# Recognition of a Streptomyces HMA domain by a helical minibinder

The site on this Streptomyces HMA domain-containing protein poses a mixed chemical problem. Acidic side chains share the surface with a histidine, a tyrosine, cysteines and glycines, the last offering a partner only backbone. A binder has to fit against all of these while compensating polar groups for the water they lose.

Target sequence: MVENSSCCTPEASRQSGGTDVEVGAVTTTYRVTGMTCGHCEGAVSAEIGELAGVSSVQAIAATGLVTVTSKAPLDEESVRAAVDEAGYELVGQSA

Starting binder, 93 residues: SPELAIREFKRIVDDNMDLIRELNKEKMKAKKAGDEKRKERLIEIARESIRDLKRSRKEFKALGISSAEAEKADKDAKSALRMYHMILDDLEN

The predicted pose of the binder on its target:
Amino acid sequence: MVENSSCCTPEASRQSGGTDVEVGAVTTTYRVTGMTCGHCEGAVSAEIGELAGVSSVQAIAATGLVTVTSKAPLDEESVRAAVDEAGYELVGQSA
Amino acid sequence: SPELAIREFKRIVDDNMDLIRELNKEKMKAKKAGDEKRKERLIEIARESIRDLKRSRKEFKALGISSAEAEKADKDAKSALRMYHMILDDLEN
């Protein structure tokens, strides 16, 4: 069974702990080490934003979390390369 | 040779670390004096240095050298990039 089972449902309660995702958008959260400032957040966001299909990137230095919205799931190694290009390190993926 | 390429890259990284040290000193002087023109010049130098170091990293990594020494040199280059970003953040805030 596909975890993304609902594509056209008008669900009123989307925070029930399900695996619902909006059609045409996937949100993935990554853990990145080395970000200590706003300029660091910008550097990581810029590199990840260059990847095809990415519509938004939110990097938060205080938590080390980078949330990426894209049209389809991203190749993790492509994200790792982008983070490395900015000078940081991808540690893994968070839900 | 791989050893020569690593030595050359390590020298580039060391030069960047020296520049970072000098930029931090000049940053503190410019902030103390309220010298906005000096701040702008330091921002330009840091940005140019980031571009140059990124290019050198790309060229070095393209050589495909697989060794602990090469990995350490690249890790040090990444640290320099992060230090430049911290300098820019401080100058722009």

Every structure and effect described here is computed, and none rests on a binding measurement.

In the starting design, the binder's second helix faces the target's acids, with K54 near target E47, and R57 and K61 near target D84. The third helix runs from target D84, past the loop residues G87 and Y88, to C37 and H39. Each mutant is made in the binder and compared with the running best, initially the starting design.

Mutant 1. R82→K exchanges one positive side chain for another on the third helix. The arginine lies against target G87 and Y88 and hydrogen-bonds to the G87 backbone. The mutation likely makes this a far looser binder than the running best, and it is set aside. No reliable binding arrangement emerges, so the lysine's contacts cannot be read. Charge alone appears insufficient, perhaps because lysine lacks the reach and flat hydrogen-bonding head of arginine.

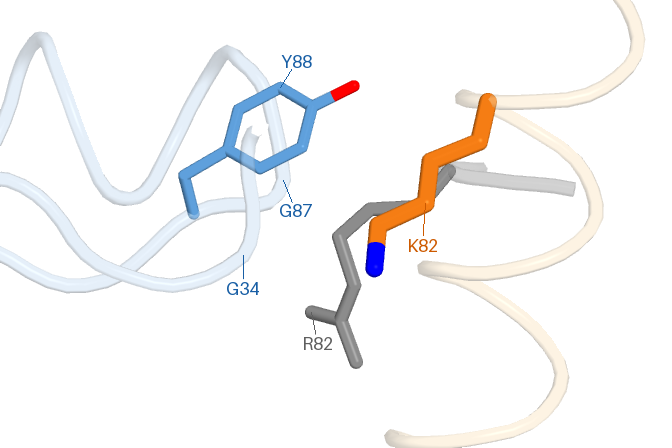
R82→K beside target G34, G87 and Y88, with the old side chain gray, the new one orange and target residues blue. Dashes in these pictures mark polar contacts in a single prediction; the text follows the consensus of the predictions, so the two can differ.

Mutant 2. D89→K reverses a charge on the third helix, where the aspartate touches target C37 and H39 and hydrogen-bonds to the H39 backbone. The predicted effect is a severe impairment, and D89 stays. The binder's placement becomes uncertain. A plausible reason is that a carboxylate can accept a hydrogen bond from a backbone NH, whereas a charged lysine side chain can only donate.

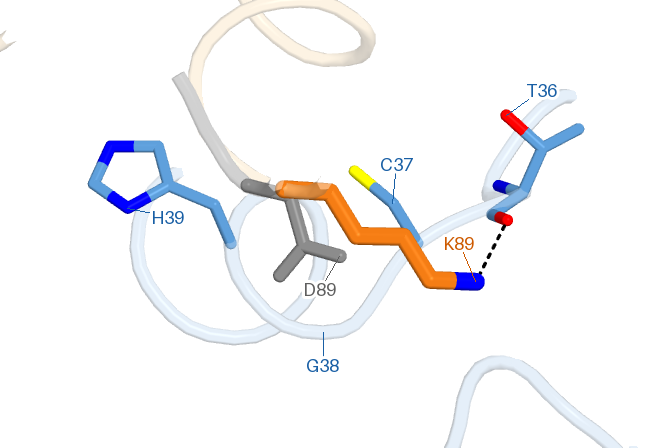
D89→K with target T36, C37, G38 and H39.

Mutant 3. R82→A reduces to a methyl group the side chain that meets target G87 and Y88. This variant's engagement with the target likely fades sharply, so the arginine is retained. The complex is not modelled with any certainty. Alanine presumably forfeits both the backbone hydrogen bond and the close fit against the loop.

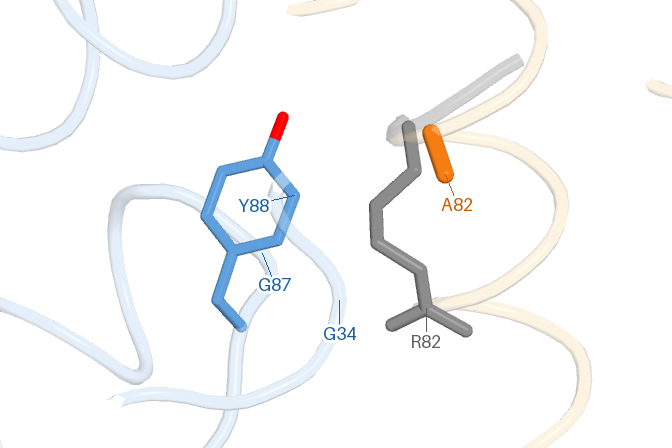
R82→A with target G34, G87 and Y88.

Mutant 4. H85→E puts an acid on the third helix, in place of a histidine that rests against target A43 and Y88. Bearing this substitution, the binder is predicted to bind much less strongly, and the mutation is dropped. The glutamate's contacts cannot be assigned with confidence. Its negative charge may be costly to shield from water beside a methyl group and an aromatic ring.

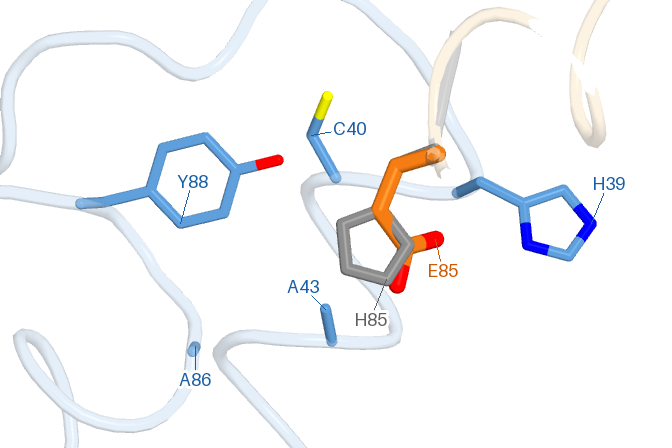
H85→E among target H39, C40, A43, A86 and Y88.

Mutant 5. K54→H replaces the second-helix lysine that forms a salt bridge with target E47. The likely result is a much looser binder, and K54 remains. No dependable docking is found. Histidine is shorter and mostly uncharged at neutral pH, so it probably cannot sustain the ion pair.

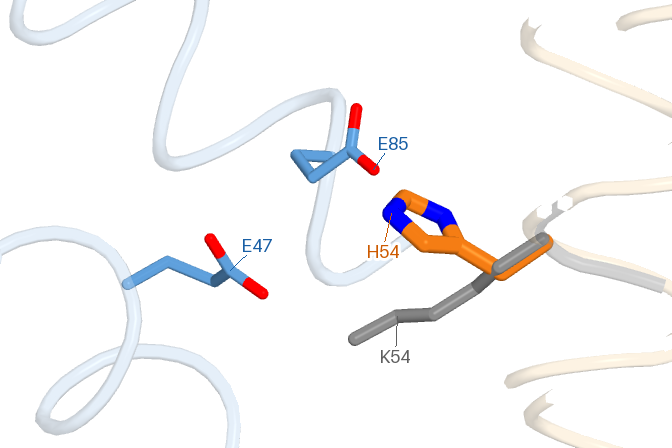
K54→H, laid onto the earlier design's pose, with target E47 and E85.

Mutant 6. H85→N substitutes a small neutral amide for the ring that touches target A43 and Y88. Against this target it is a probable improvement, and the mutant becomes the running best. N85 settles against target H39 and hydrogen-bonds to target Y88, while binder D89 gains a hydrogen bond to the backbone of target G38. The amide seems to supply a polar partner without the charge of glutamate, and its compactness may let the neighboring helical turn seat better.

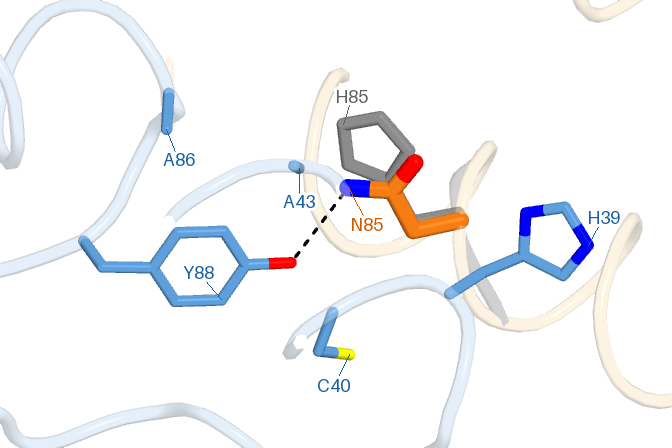
H85→N among target H39, C40, A43, A86 and Y88.

Mutant 7. R57→E reverses the charge of a second-helix arginine that forms a salt bridge with target D84 and hydrogen-bonds to its backbone. Engagement with the target likely falls away steeply, and the mutation is not kept. The model no longer settles on a convincing complex. Glutamate can reproduce neither interaction and would be expected to repel target D84 and E85.

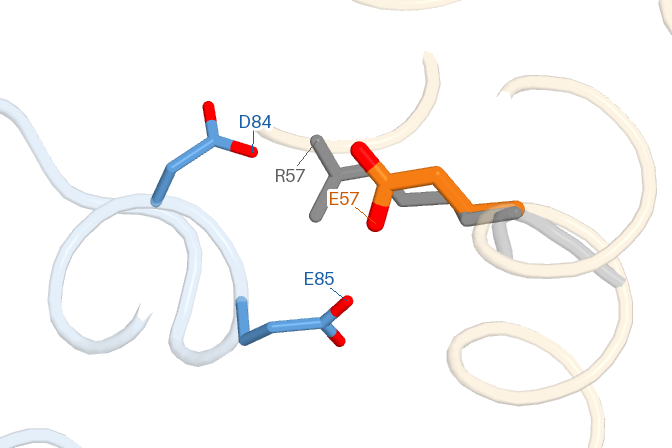
R57→E, laid onto the earlier design's pose, with target D84 and E85.

Mutant 8. D89→K is now made with N85 in place. Here the aspartate contacts target C37 and H39 and hydrogen-bonds to the backbone of target G38. With the lysine, the binder is again expected to bind far less strongly, so D89 stays. Its position on the target is unresolved. The agreement between backgrounds suggests that the start of this target helix favors a short, negatively charged acceptor.

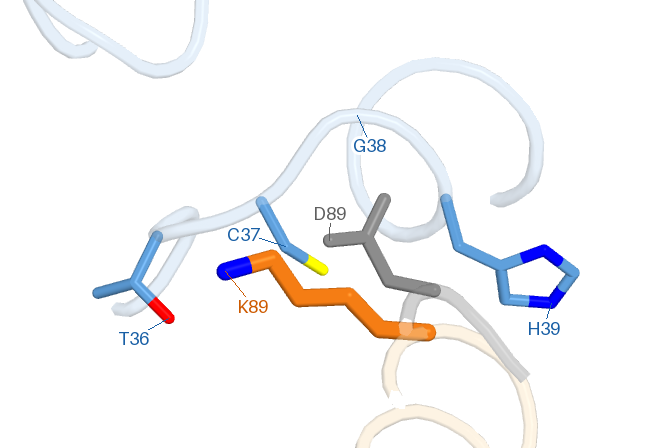
D89→K beside target T36, C37, G38 and H39.

Mutant 9. N85→R introduces a long cation where asparagine touches target H39 and hydrogen-bonds to target Y88. This likely leaves the binder far looser than the running best, which keeps N85. No trustworthy geometry is available for the arginine. Since glutamate also fares badly here, the space appears to suit a compact, neutral group better than a longer one carrying either charge.

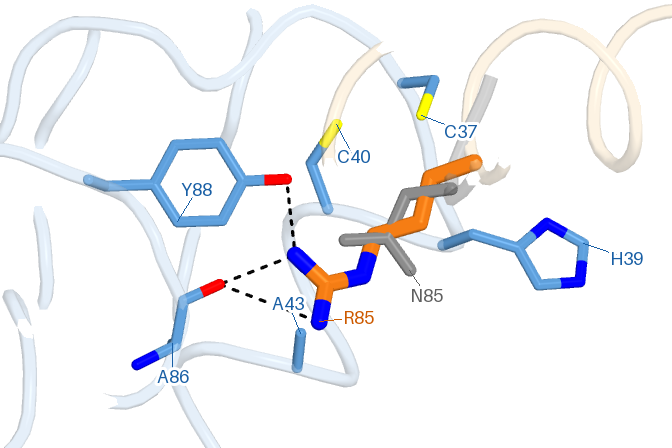
N85→R among target C37, H39, C40, A43, A86 and Y88.

Mutant 10. E92→L places a branched hydrocarbon near the end of the third helix, where glutamate lies against target H39 and hydrogen-bonds to it. The prediction is a large impairment, and leucine is not adopted. The binder cannot be placed with assurance. Leucine gives up the polar interaction with the histidine and apparently offers too little in exchange.

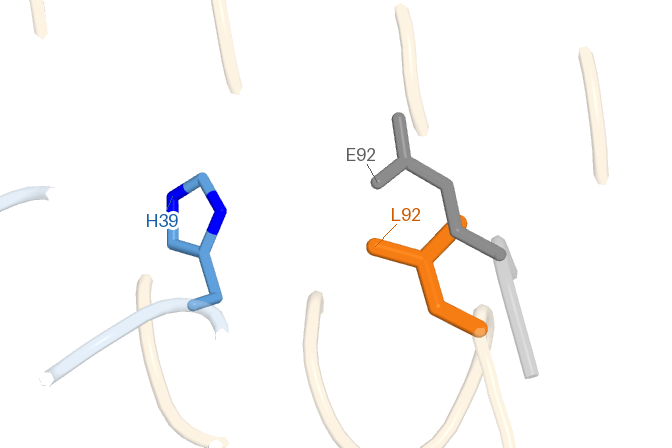
E92→L beside target H39.

Mutant 11. M86→W enlarges a third-helix residue that only grazes target T36 and C37. The variant's engagement with the target likely weakens, and methionine is retained. The tryptophan does form a hydrogen bond to target T36, so the contacts do not explain the decline. The rigid indole may be awkward to accommodate, and an added hydrogen bond is evidently no guarantee of a better design.

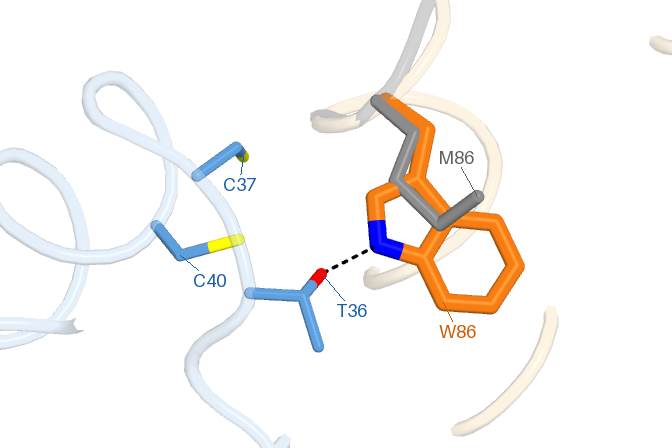
M86→W with target T36, C37 and C40.

Mutant 12. E92→Y puts an aromatic ring in place of the glutamate that touches and hydrogen-bonds to target H39. Carrying this substitution, the binder is predicted to bind more strongly, and Y92 joins N85 in the running best. The tyrosine rests against target H39 without the former hydrogen bond. That bond therefore seems replaceable, possibly because a flat ring meets the imidazole in a way that leucine cannot.

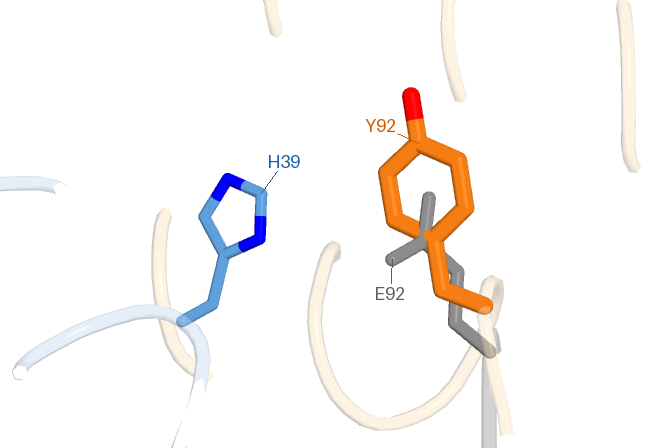
E92→Y beside target H39.

Mutant 13. Y92→I trades the ring lying against target H39 for a β-branched aliphatic side chain. The mutation likely loosens binding greatly, and tyrosine stays. The modelled complex is too uncertain to show new contacts. Taken with leucine, the result suggests that hydrophobicity alone does not satisfy the histidine, which seems to prefer an aromatic or polar neighbor.

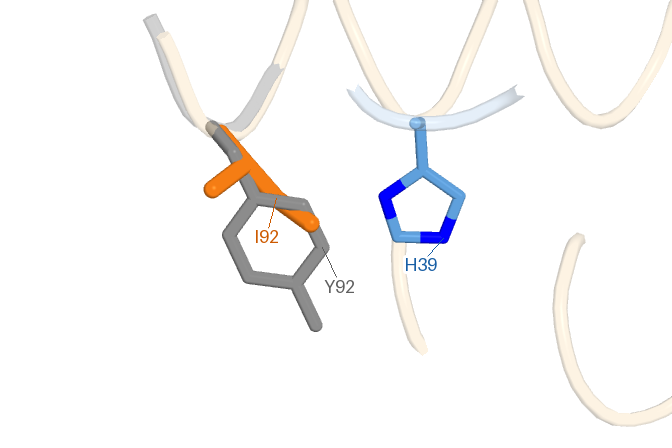
Y92→I, laid onto the earlier design's pose, beside target H39.

Mutant 14. R82→M offers a long, uncharged chain in place of the arginine that covers target G87 and Y88 and bonds to the G87 backbone. A major impairment is probable, and R82 is kept. No well-defined binding mode results. Lysine retains charge, methionine some length and alanine neither, and all fare poorly, which points to the guanidinium group as the feature this loop favors.

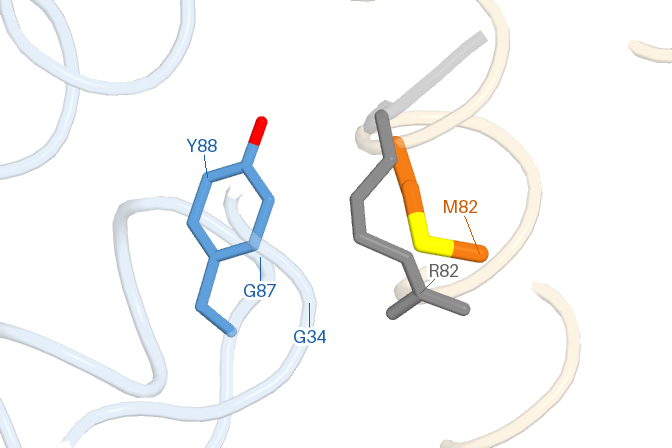
R82→M with target G34, G87 and Y88.

Mutant 15. K58→R alters a second-helix lysine that has no persistent contact with the target. This variant's engagement likely intensifies, and it becomes the running best. R58 lies against target E85 and forms a salt bridge with it. Because the charge is unchanged, the gain probably comes from arginine's longer reach and broader head group.

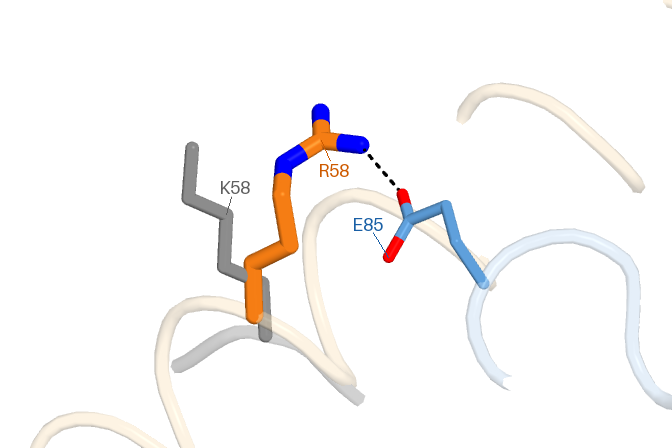
K58→R beside target E85.

Mutant 16. K37→A removes a positive charge earlier in the binder's second helix, at a position with no lasting partner on the target. With this substitution, the binder is expected to bind with about the same strength, and the running best is unchanged. Alanine likewise makes no sustained contact, which suggests that this charge is too remote to matter much.

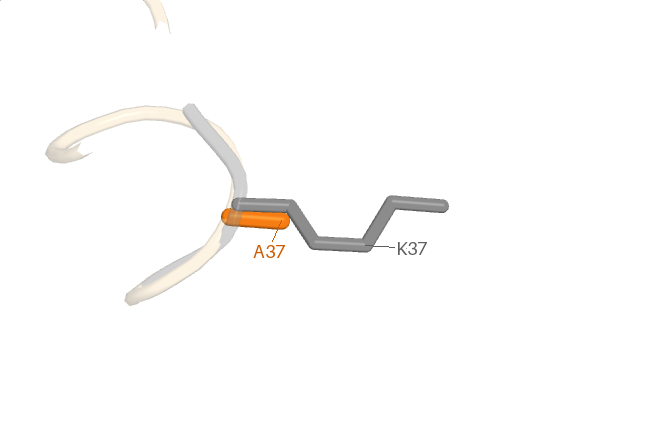
K37→A on the binder, with no target residue near enough to be drawn.

The best design overall is mutant 15, which carries K58→R, H85→N and E92→Y. It is predicted to be far better than the starting design, and its interface is modelled with confidence.

Final binder: SPELAIREFKRIVDDNMDLIRELNKEKMKAKKAGDEKRKERLIEIARESIRDLKRSRREFKALGISSAEAEKADKDAKSALRMYNMILDDLYN

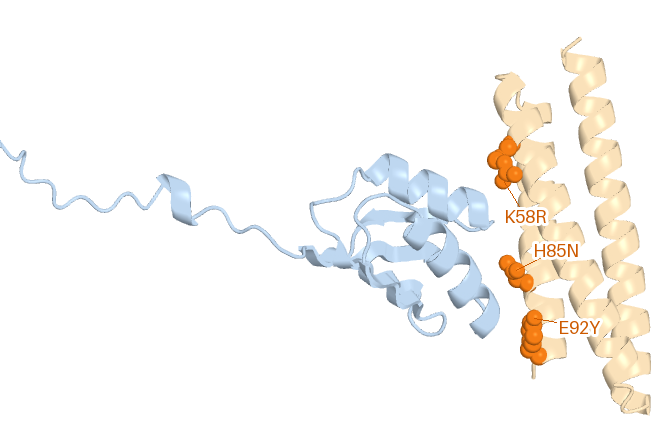
The whole final complex, with the target pale blue, the binder pale orange and the side chains that differ from the start as orange spheres.

On the binder's second helix, the predictions favor long cations within reach of the target's acids: K54 for E47, R57 for D84 and R58 for E85. Binder K61 and K78 also pair with target D84, and binder L81 and L88 touch target G87 and H39, respectively, although no mutant tests these positions. Binder D74 sits near the like charge of target D84, at an untested cost.

On the third helix, the predictions favor particular shapes and hydrogen-bonding groups. These are arginine at 82 for the target's G87 backbone, a compact neutral amide at 85 for target Y88, aspartate at 89 for the backbone of target G38 and H39, and tyrosine at 92 against target H39. They argue against removing the positive charge at binder position 54, reversing the charge at 57 or 89, and replacing R82 even with lysine. They also disfavor long charged side chains at 85, tryptophan at 86 and branched aliphatic side chains at 92.